# Side-chain chemistry of a minibinder against a YugN-like protein

A surface that mixes opposite charges with aromatic rings poses an awkward problem for a binder. A side chain that complements one charge may be repelled by its neighbor, and covering a nonpolar patch may strip water from polar groups nearby. The site examined here, on a YugN-like family protein from Paenibacillus, was of this kind. Its strands presented arginines alongside a glutamate and a tyrosine, while its loops added aliphatic, aromatic and acidic side chains.

The target sequence, possibly one domain of the protein, was: MIIENSGLIGLESDLAYLDEAMEKLGFFRGQWEYYRATYDLKLETGSEDYYLRINTRVKEGKLEKPDAILAIEAVYMGRASFPHGLDYETPIPQAQLNTATQRLHQLKEALSA

The starting design, a helical minibinder of 84 residues, was: QKLSPVKRAVLIDIALDYINAAVEGEDDSERFKELVKKVDEALRGAKTFDEIFERLRKLSEEFKDILTEELLKEILDVFERFRQ

All structures and binding effects described here were predicted by computation, and none was measured experimentally. Each variant was made from, and compared with, the best design up to that point, called the working design.

## 1. L16P

L16P was computed to be unfavorable and was discarded. Binder Leu16, in helix 1, had only grazed target Glu33, yet with proline the complex could not be modelled reliably. Proline lacks the amide hydrogen needed for helical hydrogen bonding, so a disturbed helix was a likelier cause than the loss of so marginal a contact.

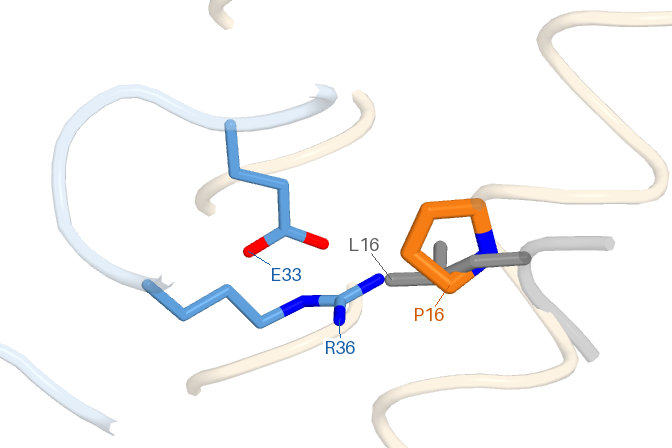
L16P is shown with target Glu33 and Arg36, with the old side chain in gray, the new one in orange and target residues in blue. These views use one predicted model apiece and draw its polar contacts as dashes; only those that persist from model to model count as bonds in the text.

## 2. I14V

The calculation was essentially indifferent to I14V, and isoleucine stayed. At this helix 1 position, both side chains rested against target Tyr88. Valine is likewise branched and nonpolar, and apparently preserved the useful part of the contact despite being one carbon smaller.

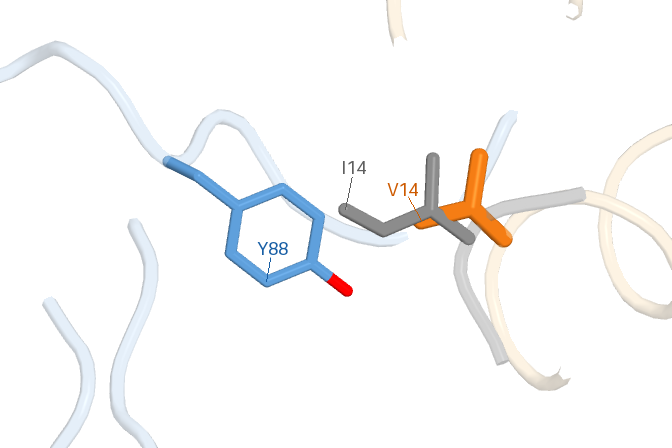
I14V is shown beside target Tyr88.

## 3. A9R

A9R was favored by the calculation and entered the working design. Binder Ala9, in helix 1, had scarcely reached target Arg36, Asn55, Glu73 and Ala74. Arginine lay against Glu73 and formed a salt bridge with it, which plausibly outweighed its proximity to the positive charge of target Arg57.

The binder also shifted on the target. Its Val6 moved from target Ala74 to Glu4, and its Asp13 exchanged a salt bridge with target Arg53 and a hydrogen bond to Tyr76 for packing and hydrogen bonding with Asn55. Some of the benefit may have come from this rearrangement.

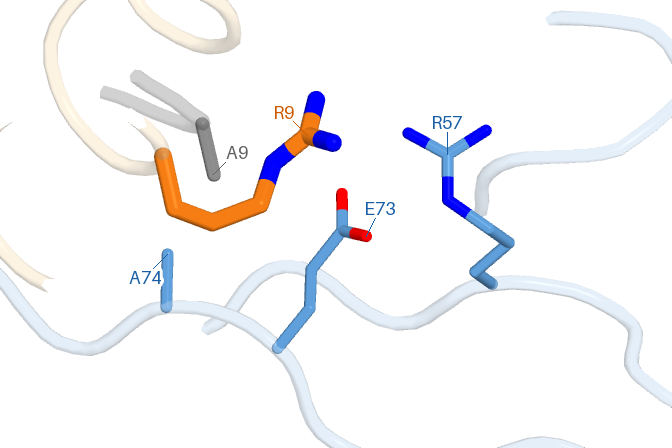
A9R is shown with target Arg57, Glu73 and Ala74.

## 4. E24R/R81Q

The calculation disfavored E24R/R81Q, and neither mutation was kept. Binder position 24, in a loop, had no persistent target contact before or after. In helix 4, Gln81 still lay against target Glu89, but replaced the salt bridge of Arg81 with hydrogen bonds to the backbone of target Tyr88 and Glu89. These neutral interactions may have been a poor substitute for the ion pair, although the charge reversal in the loop could also have contributed.

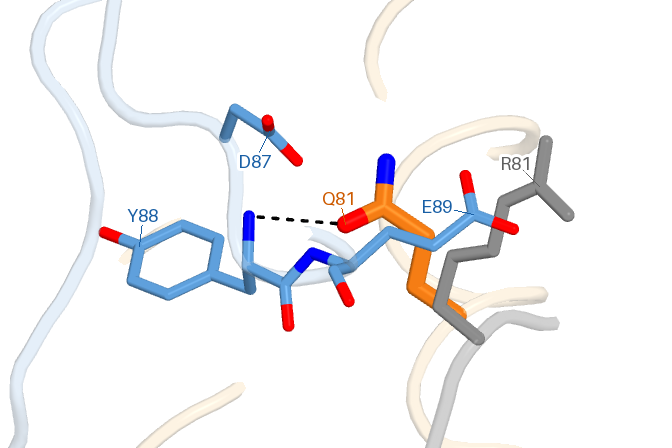
R81Q is shown with target Asp87, Tyr88 and Glu89.

## 5. R9K/V10P/K37R

R9K/V10P/K37R was computed to be strongly unfavorable and was rejected. In the working design, binder Arg9 paired with target Glu73, Val10 contacted target Ile2 and Tyr76, and Lys37 in helix 2 brushed target Tyr35. The variant had no dependable placement on the target. Proline within helix 1 was the leading suspect, since the other mutations conserved charge, but its effect was not isolated.

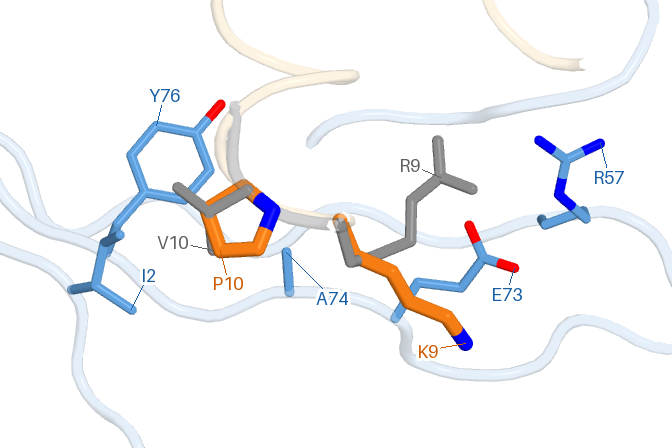
R9K/V10P is shown with target Ile2, Arg57, Glu73, Ala74 and Tyr76.

## 6. R9Y/D13E/I14L

R9Y/D13E/I14L, all in helix 1, was heavily disfavored by the calculation and was set aside. Beforehand, binder Arg9 had paired with target Glu73, Asp13 had bonded to target Arg36 and Asn55, and Ile14 had lain against target Tyr76 and Tyr88. No well-defined binding mode emerged afterward. Removing a charge, lengthening an acid and moving a branch point together may have spoiled the fit of this helical face, though the blame could not be divided.

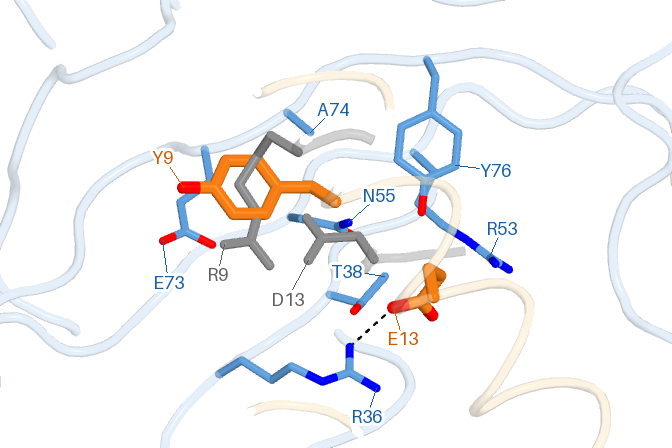
R9Y/D13E is shown among target residues including Arg36, Arg53, Asn55, Glu73 and Tyr76.

## 7. R9W/K33E

For R9W/K33E the computed effect was strongly unfavorable, so the working design stood. Binder Trp9 lay against target Arg57 and Glu73 but could not form the salt bridge, while position 33 in helix 2 stayed against target Tyr34 despite its reversed charge. Binder Val36 gained contact with that tyrosine, but Ile14 and Asp17 lost their interactions with target Tyr76. The bulky indole may have unsettled helix 1, although a cost from K33E could not be excluded.

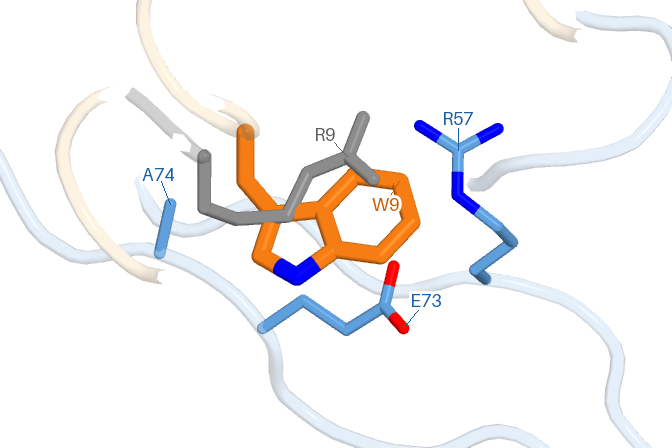
R9W is shown with target Arg57, Glu73 and Ala74.

## 8. R9L/V36M

R9L/V36M was disfavored by the calculation and was dropped. Binder Leu9 hardly reached target Glu73, and in helix 2, Met36 only skimmed target Glu33 and Tyr35, whereas valine had packed against the tyrosine. Binder Arg44 took up a salt bridge with Glu73 but also approached target Arg57, and binder Ile14 lost contact with target Tyr76. Poorer contacts at either mutated position could have explained the result.

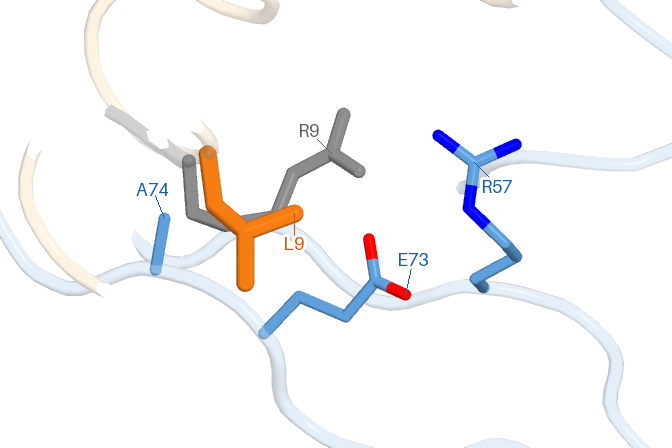
R9L is shown with target Arg57, Glu73 and Ala74.

## 9. V10A/D13N

V10A/D13N was computed to be favorable, and both helix 1 mutations joined A9R in the working design. Binder Asp13 had formed a salt bridge with target Arg36 while sitting close to the negative charge of target Glu73. Asn13 hydrogen-bonded to both and remained against target Asn55. A neutral amide can donate and accept hydrogen bonds, which probably suited a position between opposite charges.

The smaller Ala10 kept contact with target Ile2 but not Tyr76. Nearby, binder Ser4 gained a hydrogen bond to target Glu4, and binder Lys7 moved from Ile2 to Glu4. Neither mutation was tested alone, so the gain belonged to the pair.

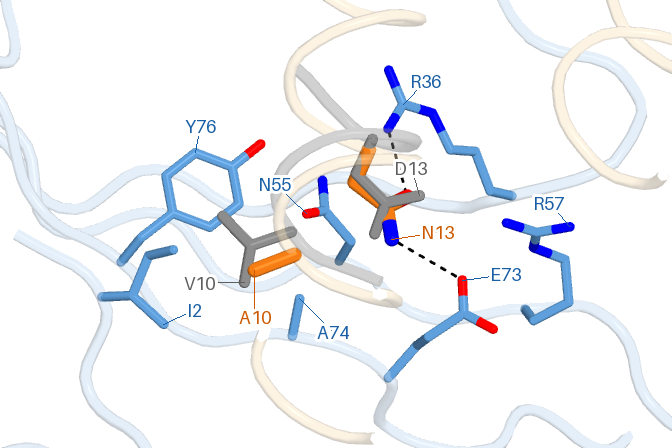
V10A/D13N is shown among target residues including Ile2, Arg36, Asn55, Glu73 and Tyr76.

## 10. D17W/E74T

The calculation strongly disfavored D17W/E74T, which was not retained. Binder Asp17, in helix 1, had formed salt bridges with target Arg36 and Arg53 and a hydrogen bond to Tyr76. Tryptophan offered only packing against target Arg53 and Gly85, although binder Asp40 now paired with Arg36. In helix 4, E74T removed just a glancing contact with target His84. Loss of the carboxylate at position 17 was therefore the more plausible cause.

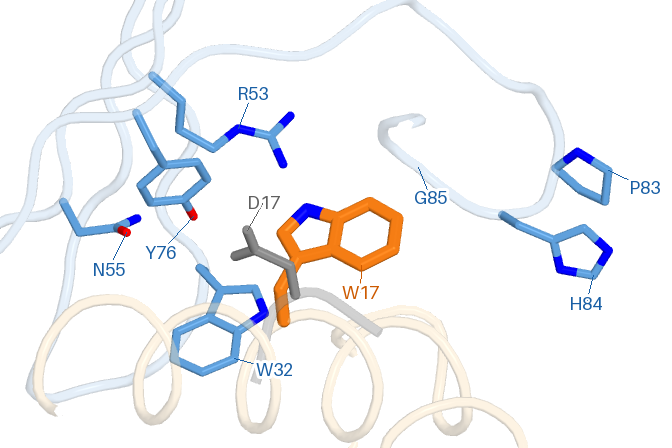
D17W is shown among target residues including Trp32, Arg53, Tyr76 and Gly85.

## 11. I12V/I14F

I12V/I14F, in helix 1, was computed to be highly unfavorable and was discarded. Binder position 12 went from no lasting contact to a faint one with target Arg57. Phe14 retained target Tyr76 and Tyr88 and also reached Ile2, while binder Ser4 and Lys7 lost target Glu4. Other contacts formed farther along the interface, so the contacts did not clearly explain so large a penalty. Crowding by the rigid ring was one possibility.

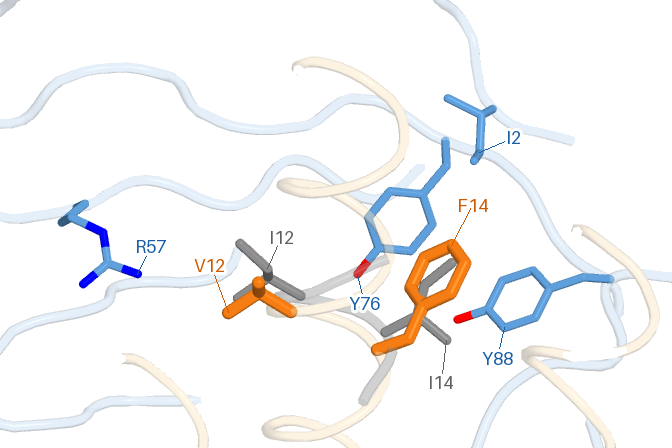
I12V/I14F is shown with target Ile2, Arg57, Tyr76 and Tyr88.

## 12. V36A/R44V

V36A/R44V was computed to be roughly neutral and was not adopted. Both helix 2 positions disengaged. Binder Val36 had rested on target Tyr35, and binder Arg44 had paired with target Glu73 while lying near Arg57. Either these contacts mattered little, or relief of the repulsion between the arginines offset their loss.

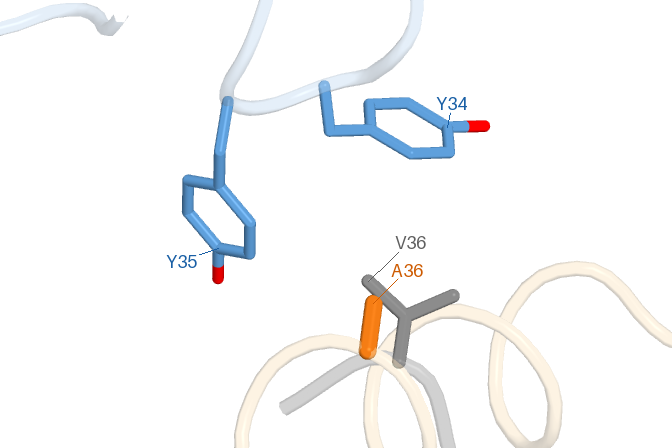
V36A is shown with target Tyr34 and Tyr35.

## 13. D28E

D28E made no appreciable difference to the calculation, and aspartate was retained. Neither acid at this binder loop position engaged the target consistently, so a change that conserved charge presumably had little to disturb. Binder Lys7 lost contact with target Glu4 at no evident cost.

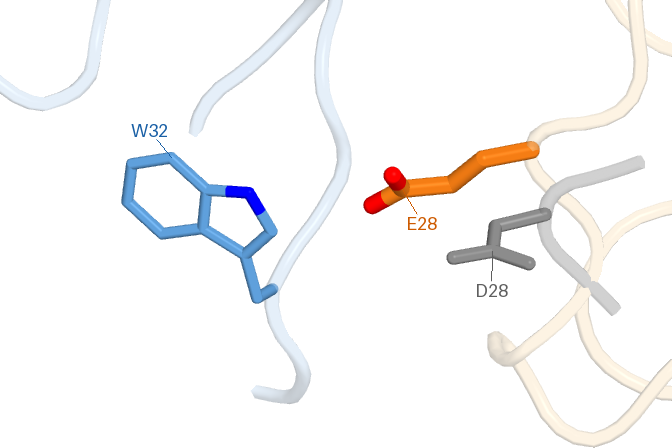
D28E is shown with target Trp32.

## 14. R9K/F82W

R9K/F82W was sharply disfavored by the calculation and was rejected. Binder Lys9 lay against target Glu73 as arginine had, and Trp82 in helix 4 met target Ile2 and Tyr88 as phenylalanine had. Such similar contacts left the outcome unexplained. Lysine lacks the broad guanidinium group of arginine, and tryptophan needs more room than phenylalanine, so either could have fitted less well.

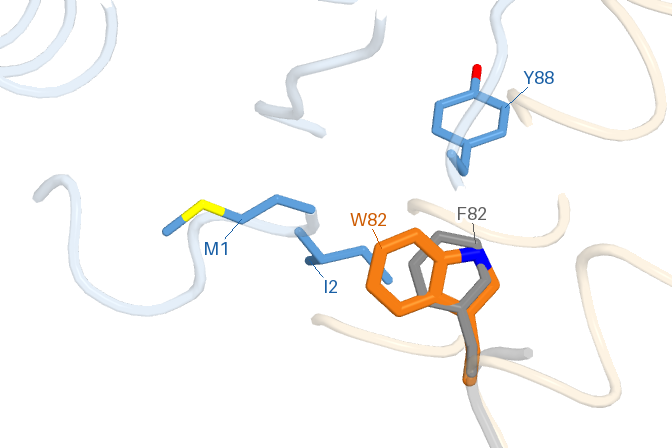
F82W is shown with target Met1, Ile2 and Tyr88.

## 15. K33R

K33R was neither favored nor disfavored by the calculation, leaving the working design unchanged. Both side chains lay against target Tyr34 from helix 2. Each has a long aliphatic stem and a positive tip, which apparently served equally well beside the ring.

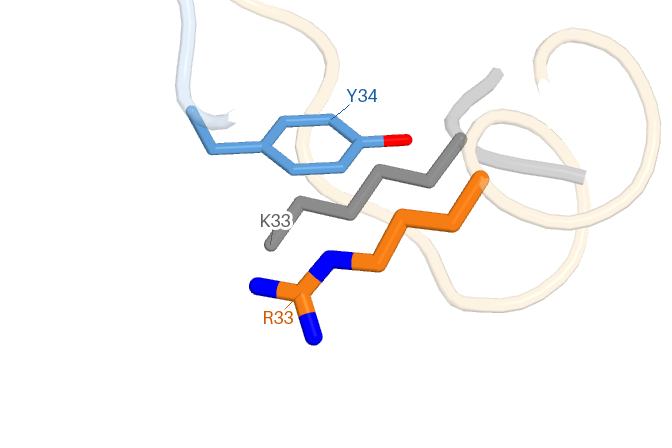
K33R is shown beside target Tyr34.

## 16. Y18L/V36I/R44K

Y18L/V36I/R44K was computed to be favorable and became the working design. In helix 1, Leu18 gave up the contacts of Tyr18 with target His84 and the backbone of Leu86. In helix 2, Ile36 stayed against target Tyr35, while Lys44 lost both the salt bridge with target Glu73 and the proximity to Arg57. Fuller packing by isoleucine or reduced repulsion may have helped, but the contacts, mostly losses, did not establish a cause or single out a mutation.

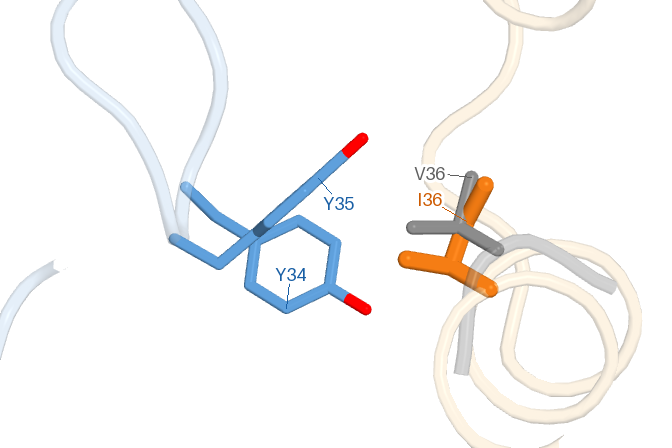
V36I is shown with target Tyr34 and Tyr35.

## The resulting design and the preferences of the site

The best design overall carried A9R/V10A/D13N/Y18L/V36I/R44K. It was computed to be far more favorable than the starting design, and its interface was predicted with confidence.

Its sequence was: QKLSPVKRRALINIALDLINAAVEGEDDSERFKELIKKVDEALKGAKTFDEIFERLRKLSEEFKDILTEELLKEILDVFERFRQ

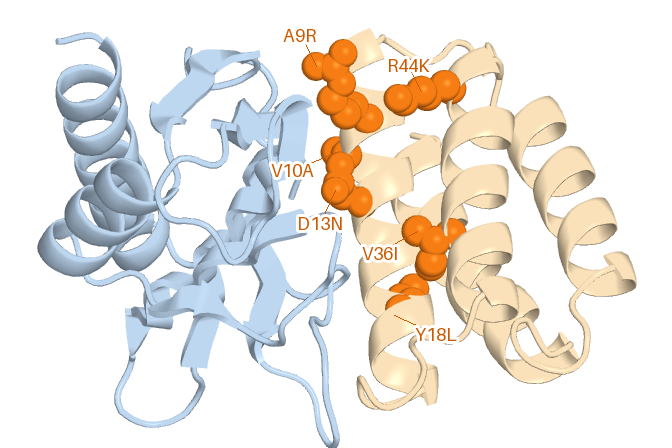
The final complex is shown with the target in pale blue, the binder in pale orange and the side chains that differ from the start as orange spheres.

The predictions favored an interface carried by helix 1, with each polar side chain matched to the local charges. This meant arginine at binder position 9 against target Glu73, a neutral amide at 13 between target Arg36 and Glu73, and aspartate at 17 facing target Arg36, Arg53 and Tyr76. The favored nonpolar packing came from alanine at 10 (introduced together with Asn13) on target Ile2, a compact branched residue at 14 on target Tyr76 and Tyr88, and phenylalanine at 82 on target Met1, Ile2 and Tyr88. On the flanks, binder Arg81 paired with target Glu89 and binder Asp40 with target Arg57, while binder positions 28, 33, 36 and 44 tolerated some variation.

The predictions argued against proline in helix 1. They also disfavored variants that replaced Arg9, removed the charge at 17 or 81, or placed a bulkier aromatic residue at 14 or 82, although these cautions rested on combined mutations.